The target was a zinc ribbon domain-containing protein from Streptomyces: MSGFSRTVAGAPAVFRAGCPDCRSRFVLAAAALRLVMGASDRTTFYSFSCPDCGSSVRKPAGERIVELLTHGGVRTLRLHSTV

The starting binder was an antibody Fv: VH: EVQLQESGPSLVKPSQTLSLTCSVTGDSIRLRLWSWIRKFPGNKLEYMGYINADDFTSYHPSLKSRISITRDTSKNQYYLQLNSVTTEDTATYYCARSVPAYWGQGTSVTVSS VL: DIVLTQSPATLSVTPGDSVSLSCRASQSIYSLLHWYQQKSHESPRLLIKYASTLVSGIPSRFSGSGSGTDFTLSINSVETEDFGMYFCQQNVAFPQTFGGGTKLEIK

The predicted pose of the binder on its target:
């Protein structure tokens, strides 16, 4: 289970995270994450590749996580299948 | 245990396309990030790019117009294609898992007439 | 791009000496720095991740320290198998960049 915290205000943010596959824990720079915005909270998630083993990790992103990641400078991809 | 093995030509002529294969055993390529890195004469290392589990690719800006990284999950292989090579592309090429990388053994490629 | 400057370029030592290798970043990379060893005719091997975390299977004579812009790889009592090239790598920004390397050689 990964947790988030922002360690430096006003500078590029770093985030604490973990990998459920290899169980390692680490710090990620904002460039290592993506925020995928769906039509609802159920379809909104963040993702990254584990720096230790390379596994793709996806986790749900509620409003607080979206705000944290957006303010931390994480790139956002919007899903367009809602049409 | 995971093993990565590079294969391909050791000699390529200028203006041709360099094509390399990374064969992976002991791990499935489908669920992970896979990289290509090269080491020039003089020990300079360059991270060329990657392909991740979602088939997203990212490439070094200086190579963006001529590089392609692809994969074939049924063969458990991923590939490097580098178009329009020059002698400055002479290097040892490594496939690697993730960042920090777990490296293959490397393959030496010379670009020469 | 983030530039990593390694020093010295070459370090000549006798087995049993203790040594320190330097890597300096052009901007803060926090602790997102990794150290690799590459011996002749071998692929790079990850030694230290996240500045100070020793990789499983790497001898305890290797250690890493530093954060921000200044980082050090230390080898306590160099052994003959330790001679070769050492590279640092940052993982803060794409493209990930490497230092120019330090050659550790026998005196």
């Amino acid at each position: 289970m990964s947790g988030f915290s922002r360690t430096v205000a006003g500078a590029p943010a770093v985030f604490r995270a973990g990998c459920p596959d290899c169980r390692s824990r680490f710090v990620l720079a904002a460039a290592a994450l993506r925020l995928v915005m769906g039509a609802s909270d159920r379809t909104t998630f963040y993702s990254f590749s584990c720096p230790d083993c390379g596994s793709s990790v996806r986790k749900p992103a509620g409003e607080r996580i979206v705000e944290l990641l957006t303010h931390g400078g994480v790139r956002t991809l919007r899903l367009h299948s809602t049409v | 245990e995971v093993q990565l093995q590079e294969s391909g030509p050791s000699l390529v002529k200028p203006s041709q396309t360099l094509s390399l294969t990374c064969s992976v055993t002991g791990d499935s390529i489908r669920l992970r990030l896979w990289s290509w890195i090269r080491k020039f004469p003089g020990n300079k290392l360059e991270y060329m790019g990657y392909i991740n589990a979602d088939d997203f690719t990212s490439y070094h800006p200086s190579l963006k117009s001529r590089i392609s990284i692809t994969r074939d999950t049924s063969k458990n292989q991923y590939y490097l294609q580098l178009n329009s090579v020059t002698t400055e592309d002479t290097a040892t090429y490594y496939c690697a898992r993730s960042v920090p990388a777990y490296w293959g053994q490397g393959t030496s490629v010379t670009v020469s007439s | 791009d983030i530039v990593l400057t390694q020093s010295p370029a070459t370090l000549s030592v006798t087995p049993g000496d203790s040594v320190s290798l330097s890597c300096r970043a052009s901007q803060s990379i926090y602790s997102l720095l990794h150290w690799y060893q590459q011996k002749s005719h071998e692929s790079p091997r990850l030694l230290i991740k996240y500045a100070s975390t020793l990789v499983s299977g790497i001898p305890s004579r290797f250690s890493g320290s530093g954060s921000g812009t200044d980082f050090t790889l230390s080898i306590n009592s160099v052994e003959t198998e330790d001679f070769g090239m050492y590279f640092c790598q940052q993982n803060v920004a794409f493209p990930q960049t490497f230092g120019g390397g330090t050659k550790l050689e026998i005196k």

The site included the target's S49–R58 stretch, where two strands flank a loop, and a largely nonpolar patch formed by P12, V14 and F26–A29. Binder residues carry H: or L: for the heavy or light chain, target residues have no prefix, and numbering is sequential along each chain. All complexes were modeled, and all outcomes were predicted rather than measured.

## Step 1

H:L31→M, H:D54→S and L:L32→F changed residues that touched S56, R58 and V27, respectively. Predicted binding was far weaker, and the starting design remained the current lead. No reliable pose emerged; losing the R58 salt bridge or crowding V27 may have been responsible.

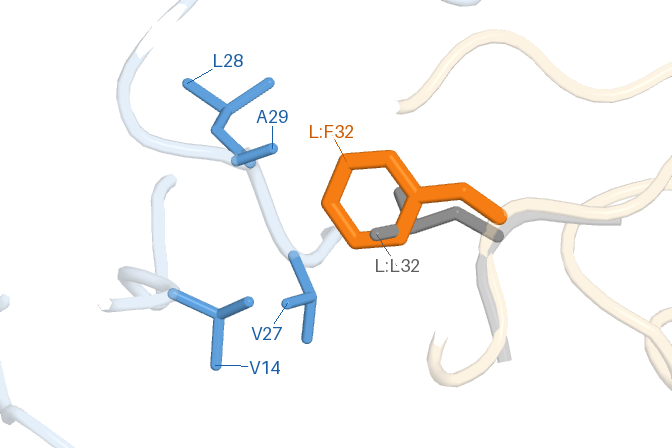
L:L32→F is overlaid on the earlier pose near V14, V27 and A29, with the old side chain gray, the new orange and target residues blue. Each close-up shows one of several predicted models, with close polar atoms joined by dashes; the discussion ignores those that don't recur across predictions.

## Step 2

L:Y50→W replaced a tyrosine that lay against F26 and hydrogen-bonded to D52. Predicted affinity hardly moved, so tyrosine stayed. Tryptophan touched F26 and P51, perhaps offsetting the loss of hydrogen bonds to D52 and, elsewhere, S56.

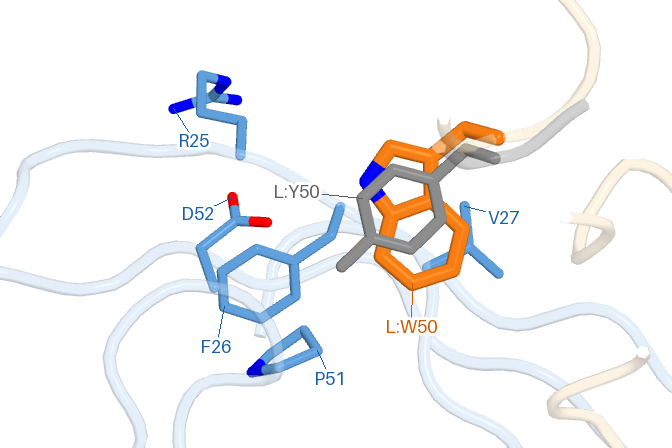
L:Y50→W is shown with F26, P51 and D52.

## Step 3

H:F56→I altered a residue without a steady partner, while L:Y30→V replaced one that touched V14 and hydrogen-bonded to the P12 backbone. The pair outperformed the current lead in silico and was kept. Valine nestled against P12 and V14, and L:L32 reached A29. A compact hydrophobic group may suit this patch, though neither mutation was tested alone.

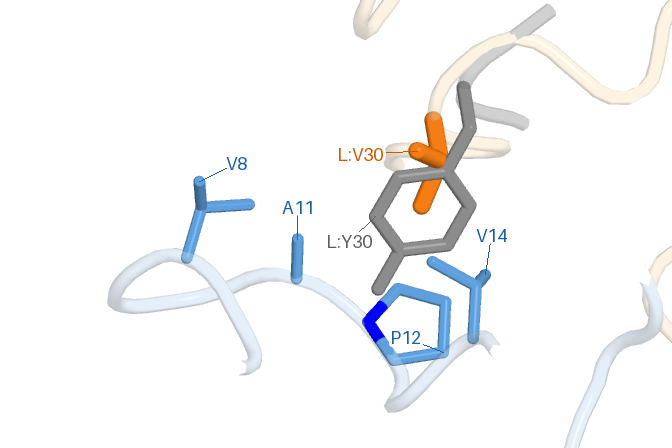
L:Y30→V is shown with P12 and V14.

## Step 4

H:L33→Q, H:D54→Y and L:V92→H changed the partners of S49 and G54, of R58, and of P12. Predicted affinity fell, and the set was dropped. Glutamine added a hydrogen bond to S49 and histidine met A29, but tyrosine only leaned on R58. The lost charge pairing plausibly outweighed any gains.

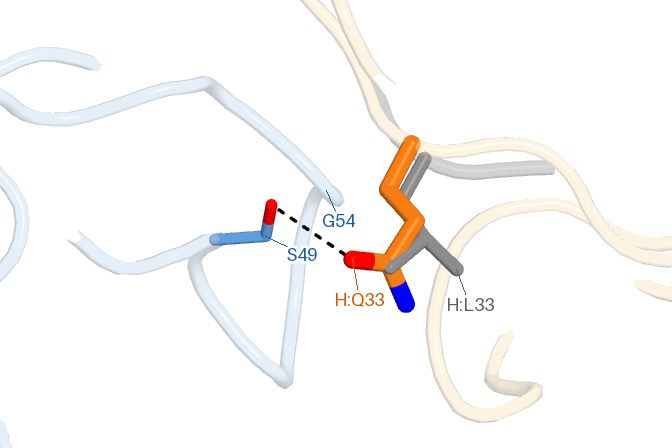
H:L33→Q is shown with S49 and G54.

## Step 5

H:L31→T, at the S56 contact, accompanied H:R32→Y and H:R97→W. Both arginines had hydrogen-bonded to the C53 backbone, and H:R32 also paired with D21. The predicted effect was strongly negative, and none was kept. The binder could not be placed reliably, perhaps because aromatic rings could not reproduce the arginines' polar bonds.

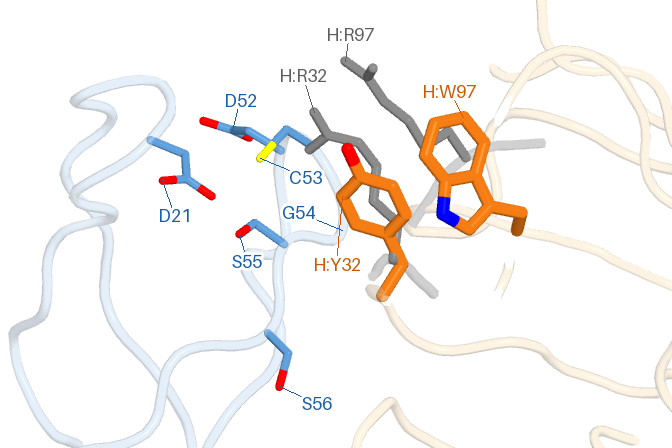
H:R32→Y and H:R97→W are shown with D21, C53 and G54.

## Step 6

H:R32→H and H:D54→E altered the salt-bridge partners of D21 and R58, while L:L32→F replaced the leucine against V27 and A29. The variant was predicted to bind far more weakly and was discarded. Its pose was uncertain, but histidine is mostly uncharged, glutamate longer and phenylalanine bulkier, so any could have spoiled the fit.

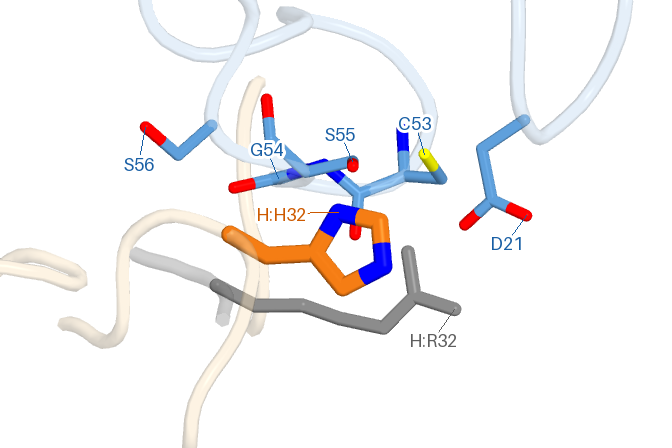
H:R32→H is overlaid on the earlier pose near D21 and C53.

## Step 7

L:S28→V, L:L32→Y and L:V92→S changed residues resting on A11, on V27 and A29, and on P12. Predicted affinity fell sharply, leaving the current lead in place. No dependable contacts could be read. An aromatic at L:32 was again a suspect, though never isolated.

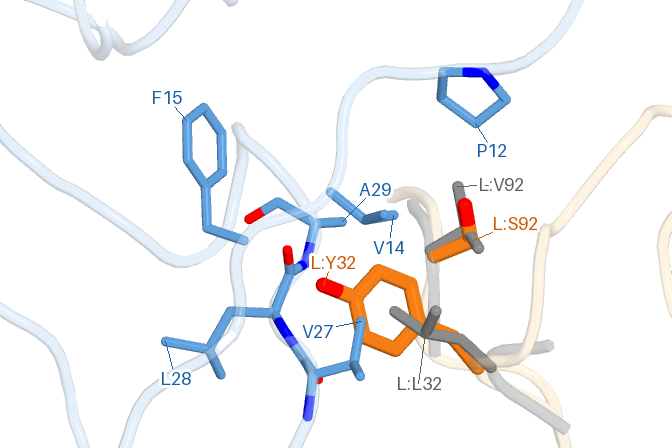
L:L32→Y and L:V92→S are overlaid on the earlier pose near P12, V27 and A29.

## Step 8

H:L33→Q, beside S49 and G54, returned with H:S98→V and L:K49→H. The serine had hydrogen-bonded to the C50 and P51 backbone, and the lysine had paired with D52. The trio underperformed in silico and was dropped. Glutamine again bonded to S49, but valine and histidine only grazed the loop, suggesting a cost from lost polar contacts.

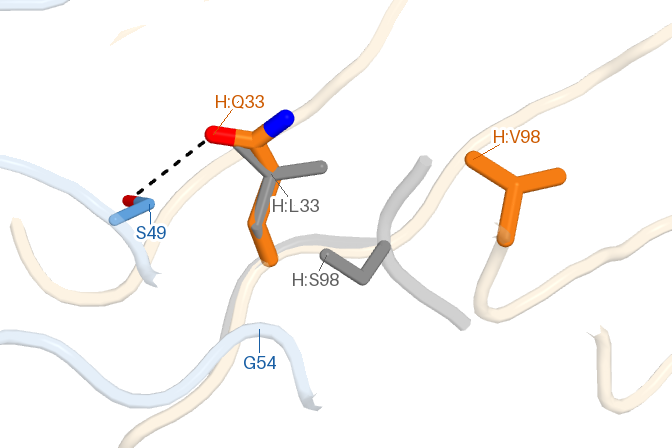
H:S98→V and H:L33→Q are shown with S49 and G54, with the old binder overlaid on the new pose.

## Step 9

L:N91→L replaced an asparagine that just brushed A29. Predicted binding was stronger, and this became the current lead. Leucine hardly touched A29 either, while H:A101 gained contact with D52. The local contacts did not explain the gain, which may have been indirect.

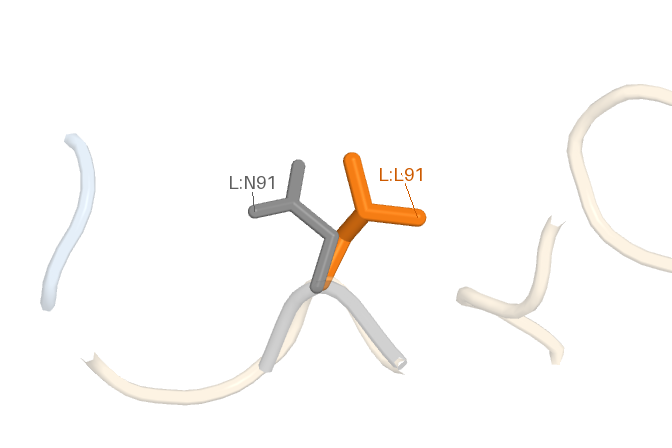
L:N91→L is shown with no target residue close enough to draw.

## Step 10

H:V99→Y enlarged a residue lying against P51. The predicted effect was about neutral, and the mutation was not adopted. Tyrosine lay against S49 instead, apparently an even trade.

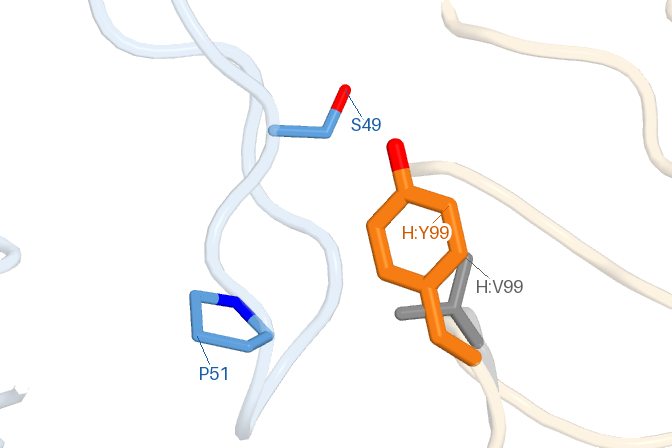
H:V99→Y is shown with S49 and P51.

## Step 11

H:A53→W, H:R97→H and L:Y50→N changed residues that skimmed S56, bonded to C53 and rested on F26, respectively. The variant greatly underperformed in silico and was set aside. With no trustworthy pose, crowding by tryptophan and loss of the C53 or F26 contacts remained only possibilities.

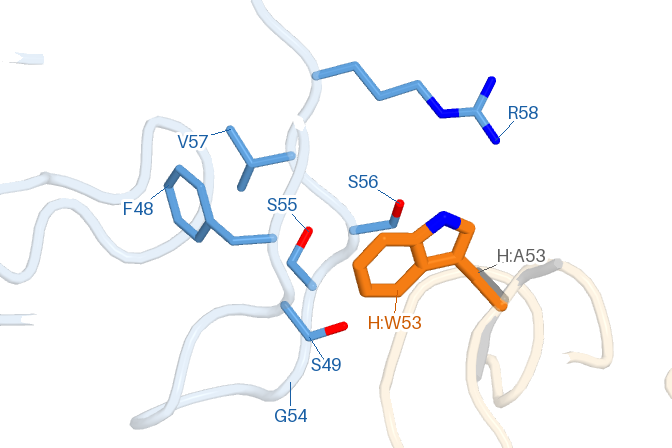
H:A53→W is overlaid on the earlier pose near S49, S56 and R58.

## Step 12

H:N52→D and L:F94→E accompanied H:V99→Y. The asparagine had grazed S49, the phenylalanine lacked a steady partner, and the valine touched P51. Predicted affinity rose, and all three were carried forward. H:D52 formed a salt bridge with R34, L:E94 formed one with R75 and touched A31, and H:Y99 met S49. H:Y50 also hydrogen-bonded to R34. Since H:V99→Y alone had been neutral, the two acids facing arginines probably supplied the gain.

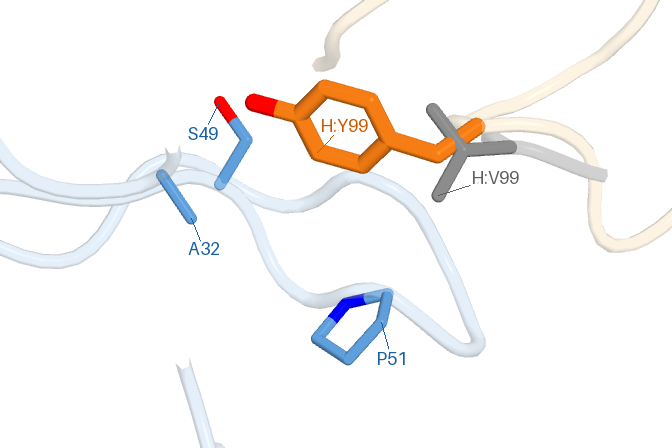
H:V99→Y is shown with A32, S49 and P51.

## Step 13

H:L31→F changed the backbone partner of S56, and H:I56→T replaced an isoleucine that by now rested on R34. Predicted binding was weaker, so neither was kept. The backbone bond survived, but threonine lost R34 and the bridge from H:D54 to R58 disappeared. New contacts with S49 and S55 apparently did not compensate.

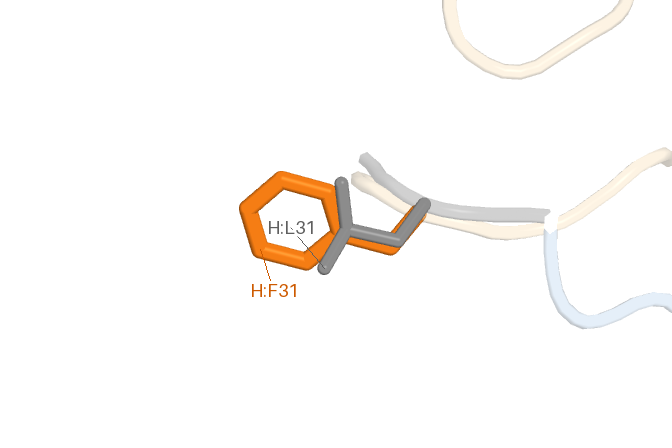
H:L31→F is shown with no target residue in drawing range.

## Step 14

H:L31→K, at the same backbone contact, came with H:P100→A and L:P95→I, where neither proline steadily touched the target. The variant was predicted to bind more tightly and became the current lead. Lysine kept the S56 bond, the other two found no steady partner, and L:S28 regained A11. These contacts explained little, though removing prolines may have let the loops settle differently.

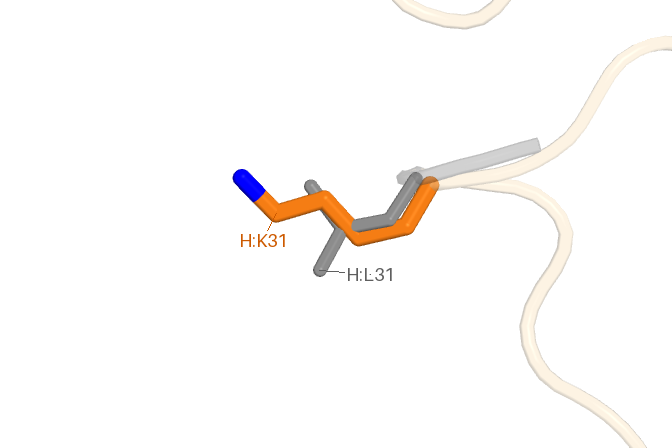
H:L31→K is shown with no target residue near enough to include.

## Step 15

H:L33→I, H:S98→A and L:S28→N changed the partners of S49 and G54, of C50 and P51, and of A11. Predicted binding was essentially unchanged, and the current lead stood. Isoleucine and asparagine kept those partners, while alanine traded serine's hydrogen bonds for contact with C53. Those bonds thus seemed replaceable.

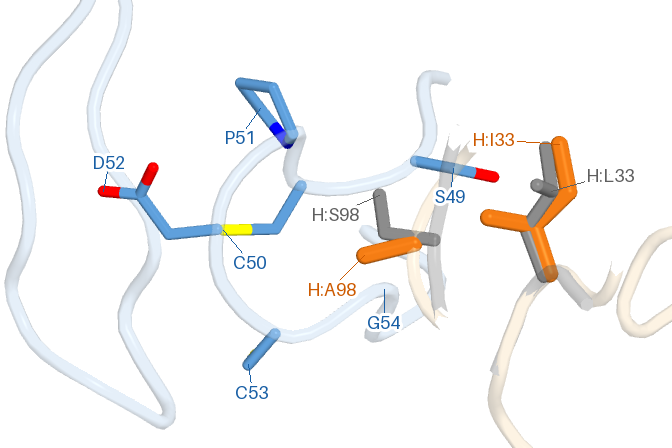
H:S98→A and H:L33→I are shown with the S49–G54 stretch.

## Step 16

H:I56→Y replaced the isoleucine against R34. Predicted affinity stayed about level, and isoleucine was retained. Tyrosine held R34 and hydrogen-bonded to R75, but H:Y99 lost P51, possibly canceling the benefit.

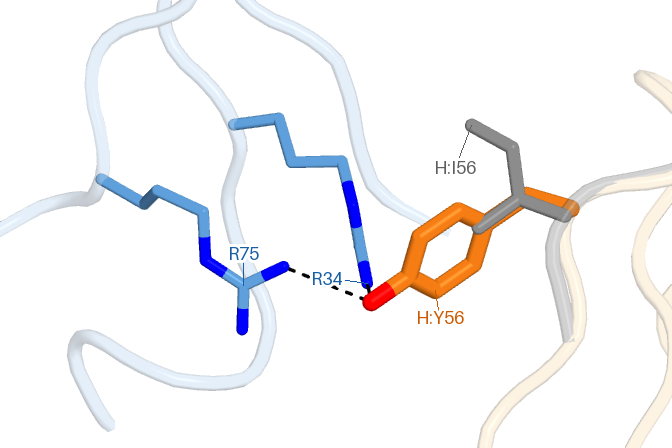
H:I56→Y is shown with R34 and R75.

## Step 17

H:D54→N and L:K49→F removed the charges paired with R58 and D52, while L:L32→N replaced the leucine against V14, V27 and A29. Predicted affinity fell steeply, and the set was rejected. Both asparagines made only glancing contacts, phenylalanine lay on P51 and D52, and H:D52 lost its bridge to R34. Lost charge pairing and poorer nonpolar packing probably both contributed.

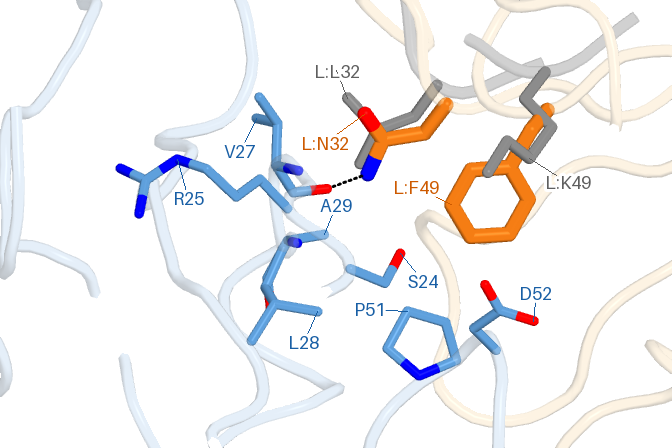
L:L32→N and L:K49→F are shown with V27, A29, P51 and D52.

## What the predictions favored

The best design came from step 14 and far outperformed the start in silico: VH: EVQLQESGPSLVKPSQTLSLTCSVTGDSIRKRLWSWIRKFPGNKLEYMGYIDADDITSYHPSLKSRISITRDTSKNQYYLQLNSVTTEDTATYYCARSYAAYWGQGTSVTVSS VL: DIVLTQSPATLSVTPGDSVSLSCRASQSIVSLLHWYQQKSHESPRLLIKYASTLVSGIPSRFSGSGSGTDFTLSINSVETEDFGMYFCQQLVAEIQTFGGGTKLEIK

Its confidently modeled complex carried H:L31→K, H:N52→D, H:F56→I, H:V99→Y, H:P100→A, L:Y30→V, L:N91→L, L:F94→E and L:P95→I.

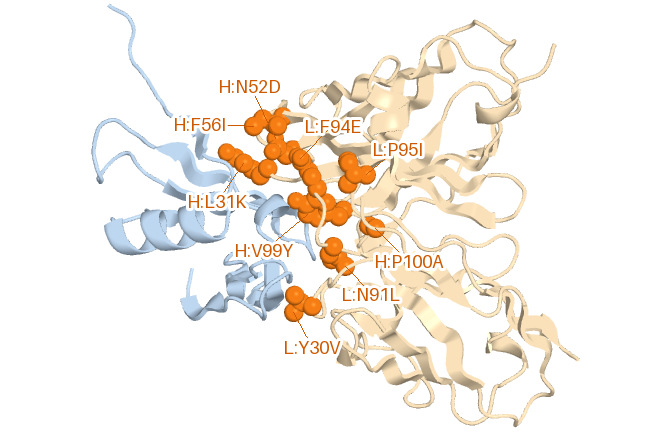
The final complex is shown with the target pale blue, the binder pale orange and side chains that differ from the start as orange spheres.

The predictions favored complementary charges: acids at H:52, H:54 and L:94 facing R34, R58 and R75, arginine at H:32 facing D21, and lysine at L:49 facing D52. Along the S49–R58 stretch, they favored backbone hydrogen bonds from H:31 and H:33, an aliphatic side chain at H:33, and H:R97 against C53. On the nonpolar patch, they favored valine or leucine at L:30, L:32 and L:92, with leucine nearby at L:91 and an aromatic at L:50 against F26. Isoleucine or tyrosine served at H:56 against R34.

They argued against replacing H:R32, H:D54, H:R97 or L:K49, and against aromatic or polar residues at L:32. Each of these warnings came from combined mutations, so the individual costs remained uncertain.